Target, the flagellar FliJ protein from Nevskiaceae: MNARSTRLQPLQQLASLREDEALRSLAGSERQAAEQAARLRELQRYIEDYSNAMPAQATPALLGNRHAFLARLREAEAYQRRAVEQAQASSEVERARYLLKRRDSGTLEQLAASYRAQERAQAERRSQKELDEIALRRAPTPL

Starting nanobody, numbered sequentially along its chain: QVQLVESGGGLVQPGRSLRLSCAASGYIGSFLVSAWYRQAPGKQRELVASIISGDITNYADSVKGRFTISRDNGKNTVYLQMNSLKPEDTAVYYCNVGAGRYWGQGTQVTVSS

The predicted pose of the binder on its target:
């Protein structure tokens, strides 16, 4: 039977595939964002621990080396903060794409459900018409 | 359960080169900062070189231009190439990651005539 709801099945299958692909891409981007955030926390901990670890004797050379290293660590922190922001922004884009694919799939499912309801109603009307014709053949005798 | 093993130290003449290696085992991939420190007899441990995020490097003034730090991401190993060695470079060299949480046992470098 080539009902209208059956003809939608290839479109529903394609939309479902595209939704699944978008969900996997979103999951990957969320993992990437979590990894970048973990890297930032590790770097911030290193900076805090190094800043608190004061040498017992502080010569000018040791203080200079310490200052230079802290400057490099702070530079790296700034780069890592931008990496976190970029990964989070990318994840937001992927989430928006997924939600659109999910909406597409939902729209097709709603349409298919509407067609199935129409097809069931038509089949019920034909079945009732046939039963009514049988009942007319057996109409009671007046008395 | 991170273990750090340094190797590559030894006795060399001034002007020669050595390459130190620091191999990490156990938990891997969480350390953005890898560093080499050294401690000469009677002196404080000092930072010699560091590599941050795999490409930001820093060197003590006394070793700039002579030492190069690098990292092999695939082998989880940090290297220190030490060229034009001087007697003043004589020290035990230590590898450090994790903000001082993980240290190797050290490798002796002696530069002497």
């Amino acid at each position: 039977m080539n009902a209208r709801s059956t003809r939608l099945q290839p479109l529903q299958q394609l939309a479902s595939l595209r939704e699944d692909e978008a969900l996997r891409s979103l999951a990957g981007s969320e993992r990437q964002a979590a990894e970048q955030a973990a890297r930032l926390r590790e770097l911030q901990r290193y900076i805090e621990d190094y800043s608190n670890a004061m040498p017992a004797q502080a010569t000018p050379a040791l203080l200079g080396n310490r200052h230079a290293f802290l400057a490099r660590l702070r530079e790296a922190e700034a780069y890592q903060r931008r990496a976190v922001e970029q990964a989070q922004a990318s994840s937001e884009v992927e989430r928006a794409r997924y939600l659109l694919k999910r909406r597409d799939s939902g729209t097709l499912e709603q349409l298919a459900a509407s067609y199935r309801a129409q097809e069931r109603a038509q089949a019920e009307r034909r079945s009732q018409k046939e039963l009514d014709e049988i009942a007319l053949r057996r109409a009671p005798t007046p008395l | 359960q991170v273990q750090l093993v340094e190797s590559g130290g030894g006795l060399v003449q001034p002007g020669r080169s050595l390459r130190l290696s620091c191999a990490a085992s156990g938990y891997i991939g969480s350390f953005l900062v890898s560093a080499w420190y050294r401690q000469a007899p009677g002196k404080q441990r000092e930072l010699v070189a560091s590599i941050i995020s795999g490409d930001i490097t820093n060197y003590a003034d006394s070793v700039k231009g002579r030492f190069t730090i690098s990292r092999d991401n695939g082998k989880n190993t940090v290297y220190l190439q030490m060229n034009s060695l001087k007697p003043e470079d004589t020290a035990v060299y230590y590898c450090n990651v994790g903000a001082g949480r993980y240290w190797g046992q050290g490798t002796q470098v002696t530069v002497s005539s």

All structures and effects here are computed, with each outcome decided by a model's score for the interface and none by experiment.

## Candidate 1: L32F/V33Y

What happens when L32F/V33Y puts two aromatic rings into the binder's CDR1?

Result: Computed binding goes down sharply. L32 rested against target R39 and L43, and V33 against target Y46, but the model can no longer place the binder reliably. The rings may be too bulky, though neither is tested alone.

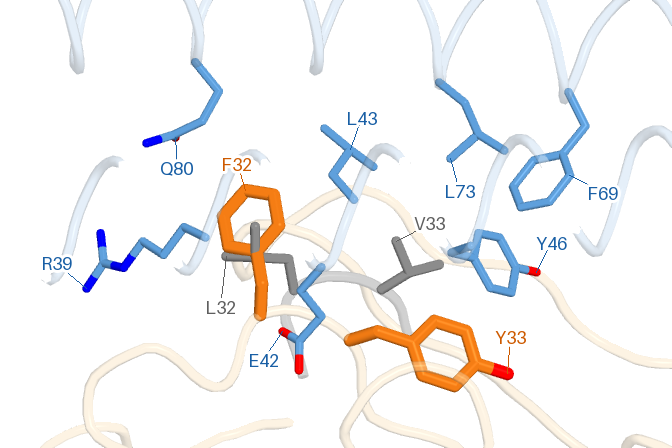
L32F/V33Y near target R39, E42, L43 and Y46, with old side chains gray, new ones orange and target residues blue. Each close-up shows one of several predicted models, with close polar atoms joined by dashes; only those that persist from model to model count as bonds in the text.

## Candidate 2: F31W

How does the starting design respond to a larger CDR1 ring, F31W?

Result: It is superior by the score and becomes the best design so far. Neither ring touches the target consistently, so the effect is probably indirect. Binder S30 gains a hydrogen bond and R101 a salt bridge to target E42, and binder D61 gains a backbone hydrogen bond to target N65. Binder A99 leaves target Y46.

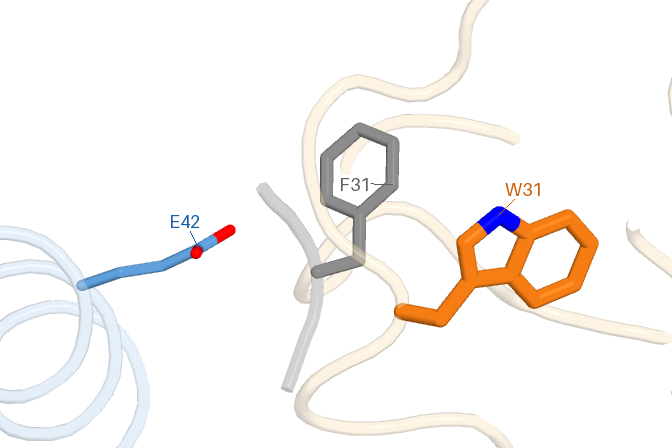
F31W beside target E42.

## Candidate 3: S50T/A99L

With W31 kept, what comes of S50T/A99L in CDR2 and CDR3?

Result: The pair is predicted to destabilize the complex greatly. L99 reaches target Y46 as well as E42, but T50 only grazes target F69, against which serine packed. The binder shifts, taking its L47 off F69 and its I52 off target R72 and A76. These losses seem to outweigh leucine's extra reach.

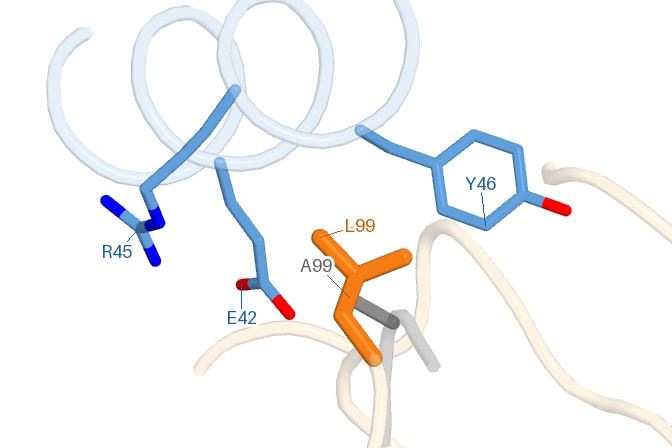
A99L with target E42, R45 and Y46.

## Candidate 4: S50Q/N58K

How do the longer polar side chains of S50Q/N58K fare in CDR2?

Result: They are far inferior by the score. Q50 trades packing on target F69 for packing and a hydrogen bond with target Y46. N58 lay against target F69 and R72, whereas K58 merely brushes target Y50 and F69. The binder moves and gains CDR1 contacts, but its L47 and I52 again lose packing, which the new bonds apparently cannot repay.

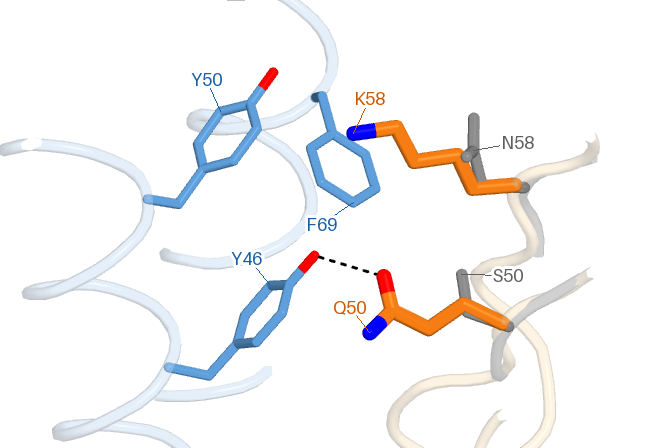
S50Q/N58K near target Y46, Y50 and F69, with the old binder overlaid on the new pose.

## Candidate 5: L32V/S50P

What does L32V/S50P do, shortening a CDR1 side chain and putting proline in CDR2?

Result: Computed binding goes up, and both substitutions are carried forward. V32 keeps leucine's contacts with target R39, E42 and L43, while P50 adds target Y46 to the existing F69 contact. In a shifted pose, binder V32 and V33 both form backbone hydrogen bonds to E42, although binder S30 loses its bond there and L47 leaves F69. Compact nonpolar residues may let the CDR1 backbone approach the carboxylate, but the credit cannot be divided.

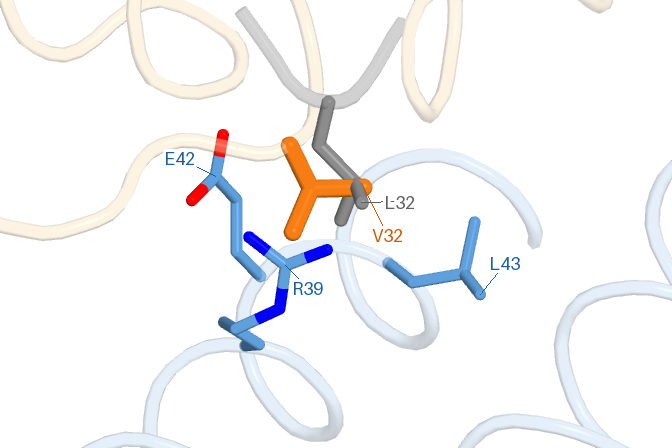
L32V against target R39, E42 and L43.

## Candidate 6: I56F

What is the effect of an aromatic ring in CDR2 through I56F?

Result: It is predicted to destabilize the complex severely. Isoleucine sat against target F69 and R72, and with phenylalanine no dependable binding arrangement emerges. A broad, rigid ring probably fits poorly where the branched chain lay.

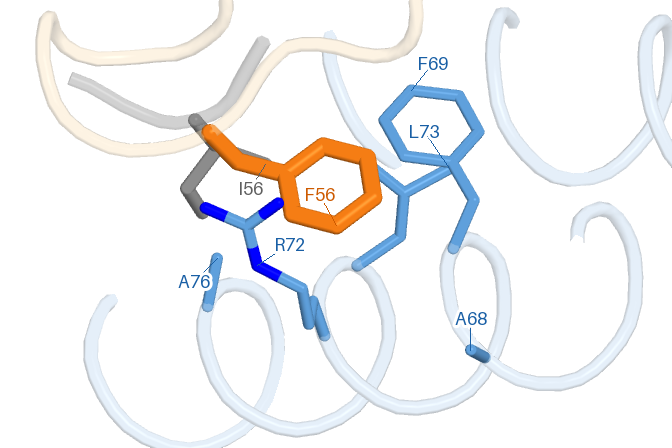
I56F overlaid on the earlier design's pose, near target F69, R72, L73 and A76.

## Candidate 7: W31Y/I52V

How does trimming a side chain in both CDR1 and CDR2, W31Y/I52V, turn out?

Result: This candidate is superior by the score and is now the best design so far. Y31 settles against target E42, which tryptophan only skimmed. V52 retains target L73 but gives up isoleucine's contacts with target Y46 and F69. Binder K64 gains a hydrogen bond to target N65. The new contacts may compensate for the lost packing, though either substitution could be responsible.

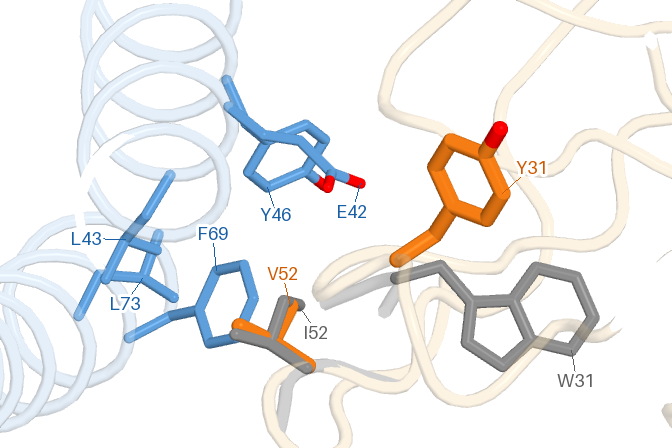
W31Y/I52V with target E42, Y46, F69 and L73.

## Candidate 8: T57N

Does exchanging a hydroxyl for an amide in CDR2, T57N, matter?

Result: Computed binding is about the same, so T57 stays. Both residues hydrogen-bond to target R72 through their backbone, which probably explains why the side chain makes little difference.

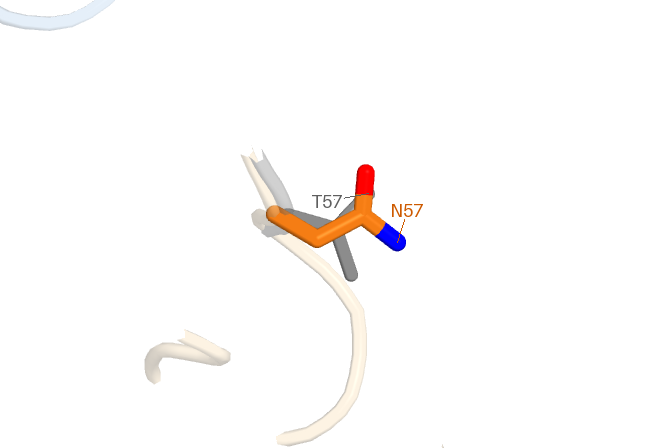
T57N, with no target residue near enough to draw.

## Candidate 9: P50W/I56D

What follows when P50W/I56D brings a large ring and a negative charge into CDR2?

Result: Computed binding falls steeply. W50 still meets target F69, and D56 replaces isoleucine's packing with a salt bridge to target R72. The binder repositions, gaining contacts through its Q44, L47 and N96, but its V32 and V33 lose their backbone bonds to target E42. A matched charge pair seems a poor exchange for that anchor.

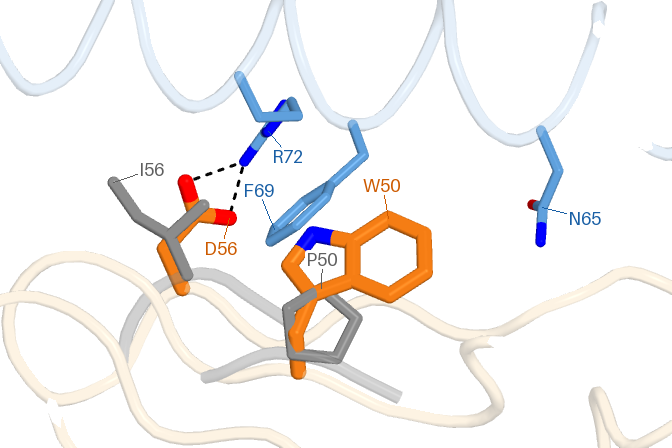
P50W/I56D near target N65, F69 and R72, with the old binder overlaid on the new pose.

## Candidate 10: V33M

How does a longer, flexible side chain, V33M, suit CDR1?

Result: It is inferior by the score. Methionine keeps valine's backbone bond to target E42 and its contact with target Y46, and even adds packing on E42. The contacts do not explain the decline; one possibility is that β-branched valine holds the backbone in shape better.

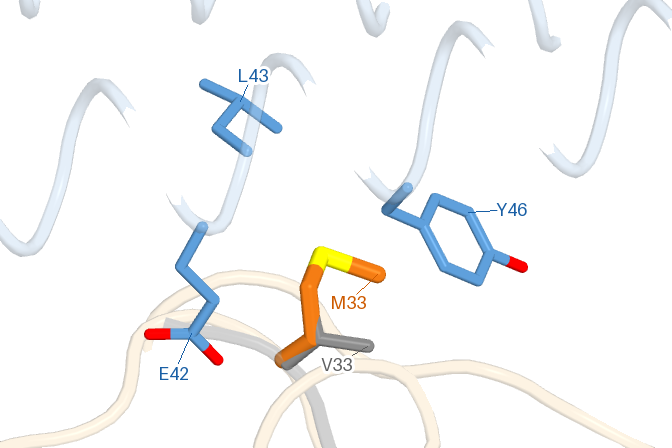
V33M beside target E42, L43 and Y46.

## Candidate 11: Y59Q/G98Y

What if Y59Q/G98Y removes a ring from CDR2 and adds one to CDR3?

Result: The pair is predicted to destabilize the complex strongly. Q59 loses tyrosine's faint contact with target N65, and Y98, like glycine, hardly reaches the target. Binder Y31 comes off target E42, while binder T57 and K64 lose their hydrogen bonds to target R72 and N65. Either substitution may disturb how the neighboring residues sit.

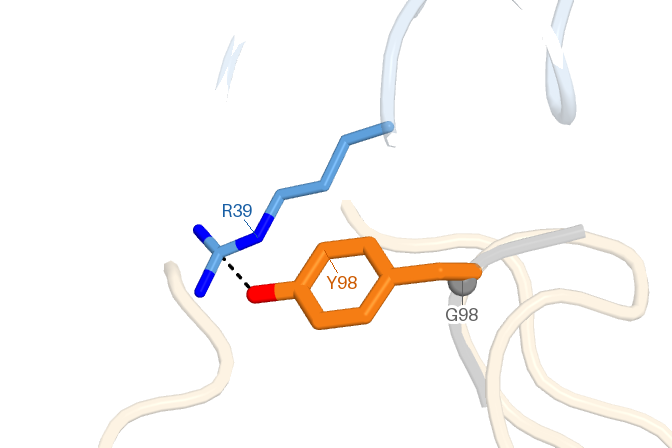
G98Y near target R39, with the old binder overlaid on the new pose.

## Candidate 12: G29A/S30R

Where does G29A/S30R, adding a methyl group and a positive charge to CDR1, leave the design?

Result: It is roughly level by the score and is not adopted. A29 preserves glycine's backbone hydrogen bond to target R39, and R30 adds another where serine made only glancing contact. Both bonds use the main chain, so the new side chains may contribute little.

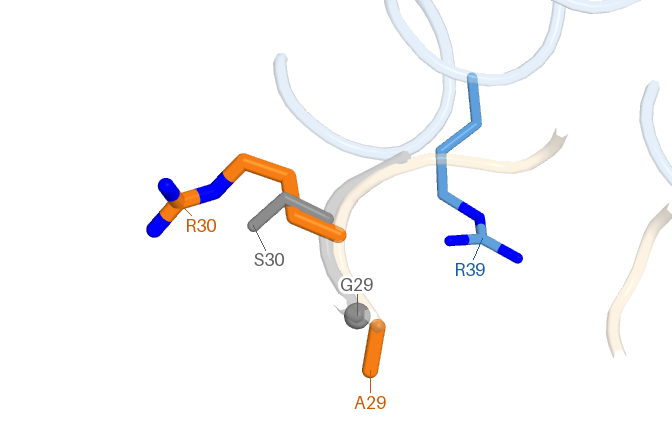
G29A/S30R next to target R39.

## Candidate 13: S30A/G98R

What about S30A/G98R, with alanine in CDR1 and arginine in CDR3?

Result: Computed binding goes down. Both positions were marginal contacts; now A30 leans on target R39 and R98 on target E42, without a salt bridge. Binder A99 gains a backbone bond to E42, but binder G29 loses its bond to R39 and Y31 its packing on E42. The added contacts may displace more useful ones.

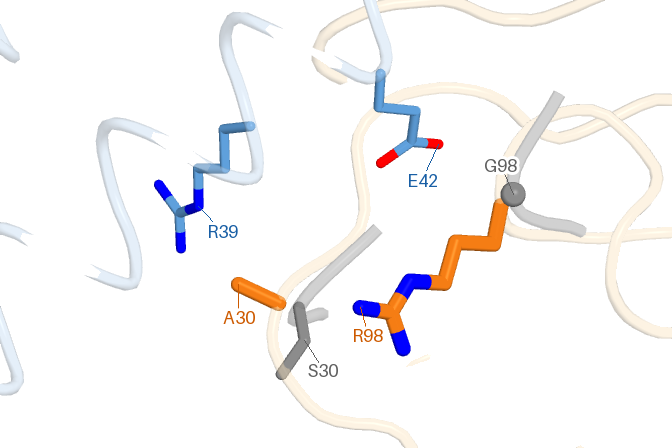
S30A/G98R with target R39 and E42.

## Candidate 14: D55W

How does D55W, replacing a CDR2 acid with a large aromatic, perform?

Result: Predicted stability is essentially unchanged, and D55 remains. Aspartate only brushed target R72 and tryptophan finds no lasting partner, suggesting that this side chain lies outside the working interface.

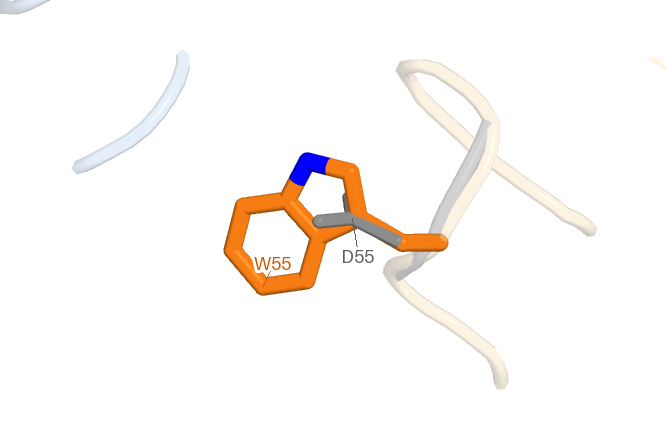
D55W, with no target residue close enough to show.

## Candidate 15: Y31F/I56L

What do the conservative substitutions Y31F/I56L do in CDR1 and CDR2?

Result: They about match the best design so far by the score and are not kept. F31 lies against target E42 as tyrosine did, suggesting that the hydroxyl is dispensable. L56 retains target F69 and R72 and adds L73, while binder N58 loses its hydrogen bond to target N65. An aliphatic chain of the same size appears to be tolerated.

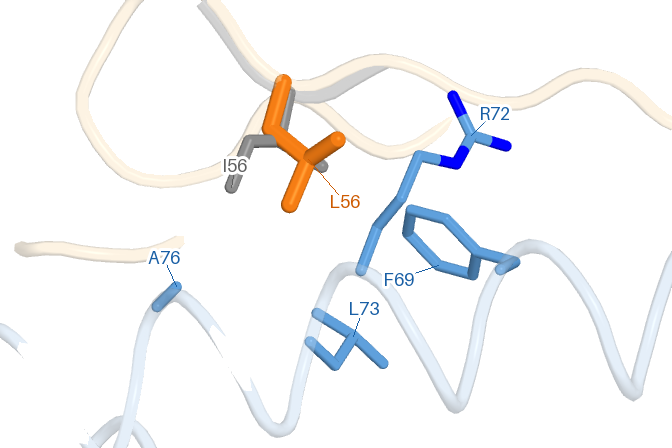
I56L among target F69, R72, L73 and A76.

## Candidate 16: V33F/N58T

How does V33F/N58T fare, enlarging a CDR1 residue and shortening one in CDR2?

Result: It is far inferior by the score. F33 keeps valine's contacts with target E42 and Y46. T58 still touches target F69 but lacks asparagine's hydrogen bond to target N65. Binder L47 and A99 also part from target Y50 and Y46. Bulk at binder position 33 is a plausible cause, given V33M, but this pair does not isolate it.

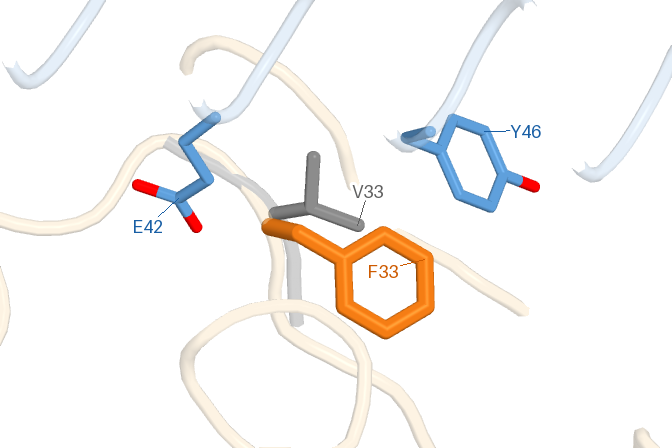
V33F beside target E42 and Y46.

## Candidate 17: P50V

What changes when P50V swaps the CDR2 proline for a branched side chain?

Result: Computed binding holds about steady, so P50 stays. Valine rests on target Y46, whereas proline rested on target F69. Binder V33 gains packing on target E42, while binder L47, T57 and K64 lose contacts. A compact nonpolar residue may matter more here than the proline ring itself.

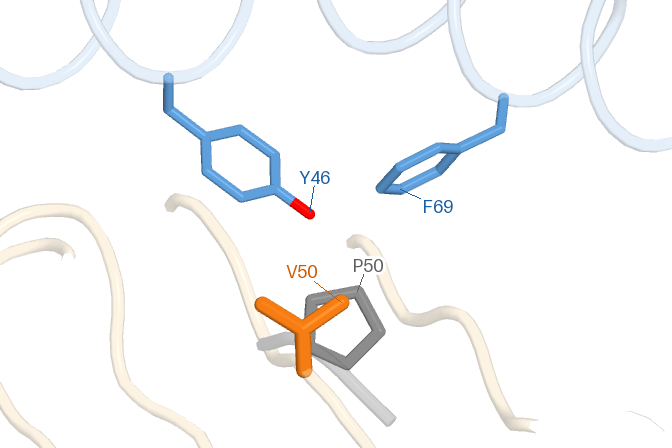
P50V with target Y46 and F69.

## What does this target want from a binder?

The best design overall carries F31Y/L32V/S50P/I52V and is far superior to the start by the score: QVQLVESGGGLVQPGRSLRLSCAASGYIGSYVVSAWYRQAPGKQRELVAPIVSGDITNYADSVKGRFTISRDNGKNTVYLQMNSLKPEDTAVYYCNVGAGRYWGQGTQVTVSS

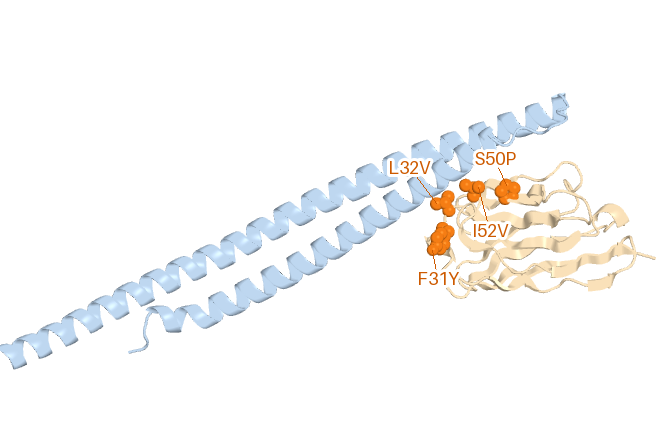
The final complex, with the target pale blue, the binder pale orange and side chains that differ from the start as orange spheres.

The predictions favor a binder whose CDR1 backbone lies against the helical target, hydrogen-bonding to target R39 through G29 and to target E42 through V32 and V33. Valine suits both positions, covering target L43 and Y46, with an aromatic residue at binder position 31 against E42.

Around target F69, R72 and L73, they favor modest nonpolar side chains on the binder: proline or valine at 50, valine at 52, and isoleucine or leucine at 56. Binder N58 and K64 add hydrogen bonds to target N65, and binder L47 and A99 cover target Y50 and Y46.

The predictions disfavor larger residues at binder position 33 and phenylalanine at 56. Bulky replacements at 32, 50 and 98 and aspartate at 56 also look risky, though they appear only in paired substitutions. An added contact, even a salt bridge, need not raise computed binding when existing packing and backbone bonds are lost.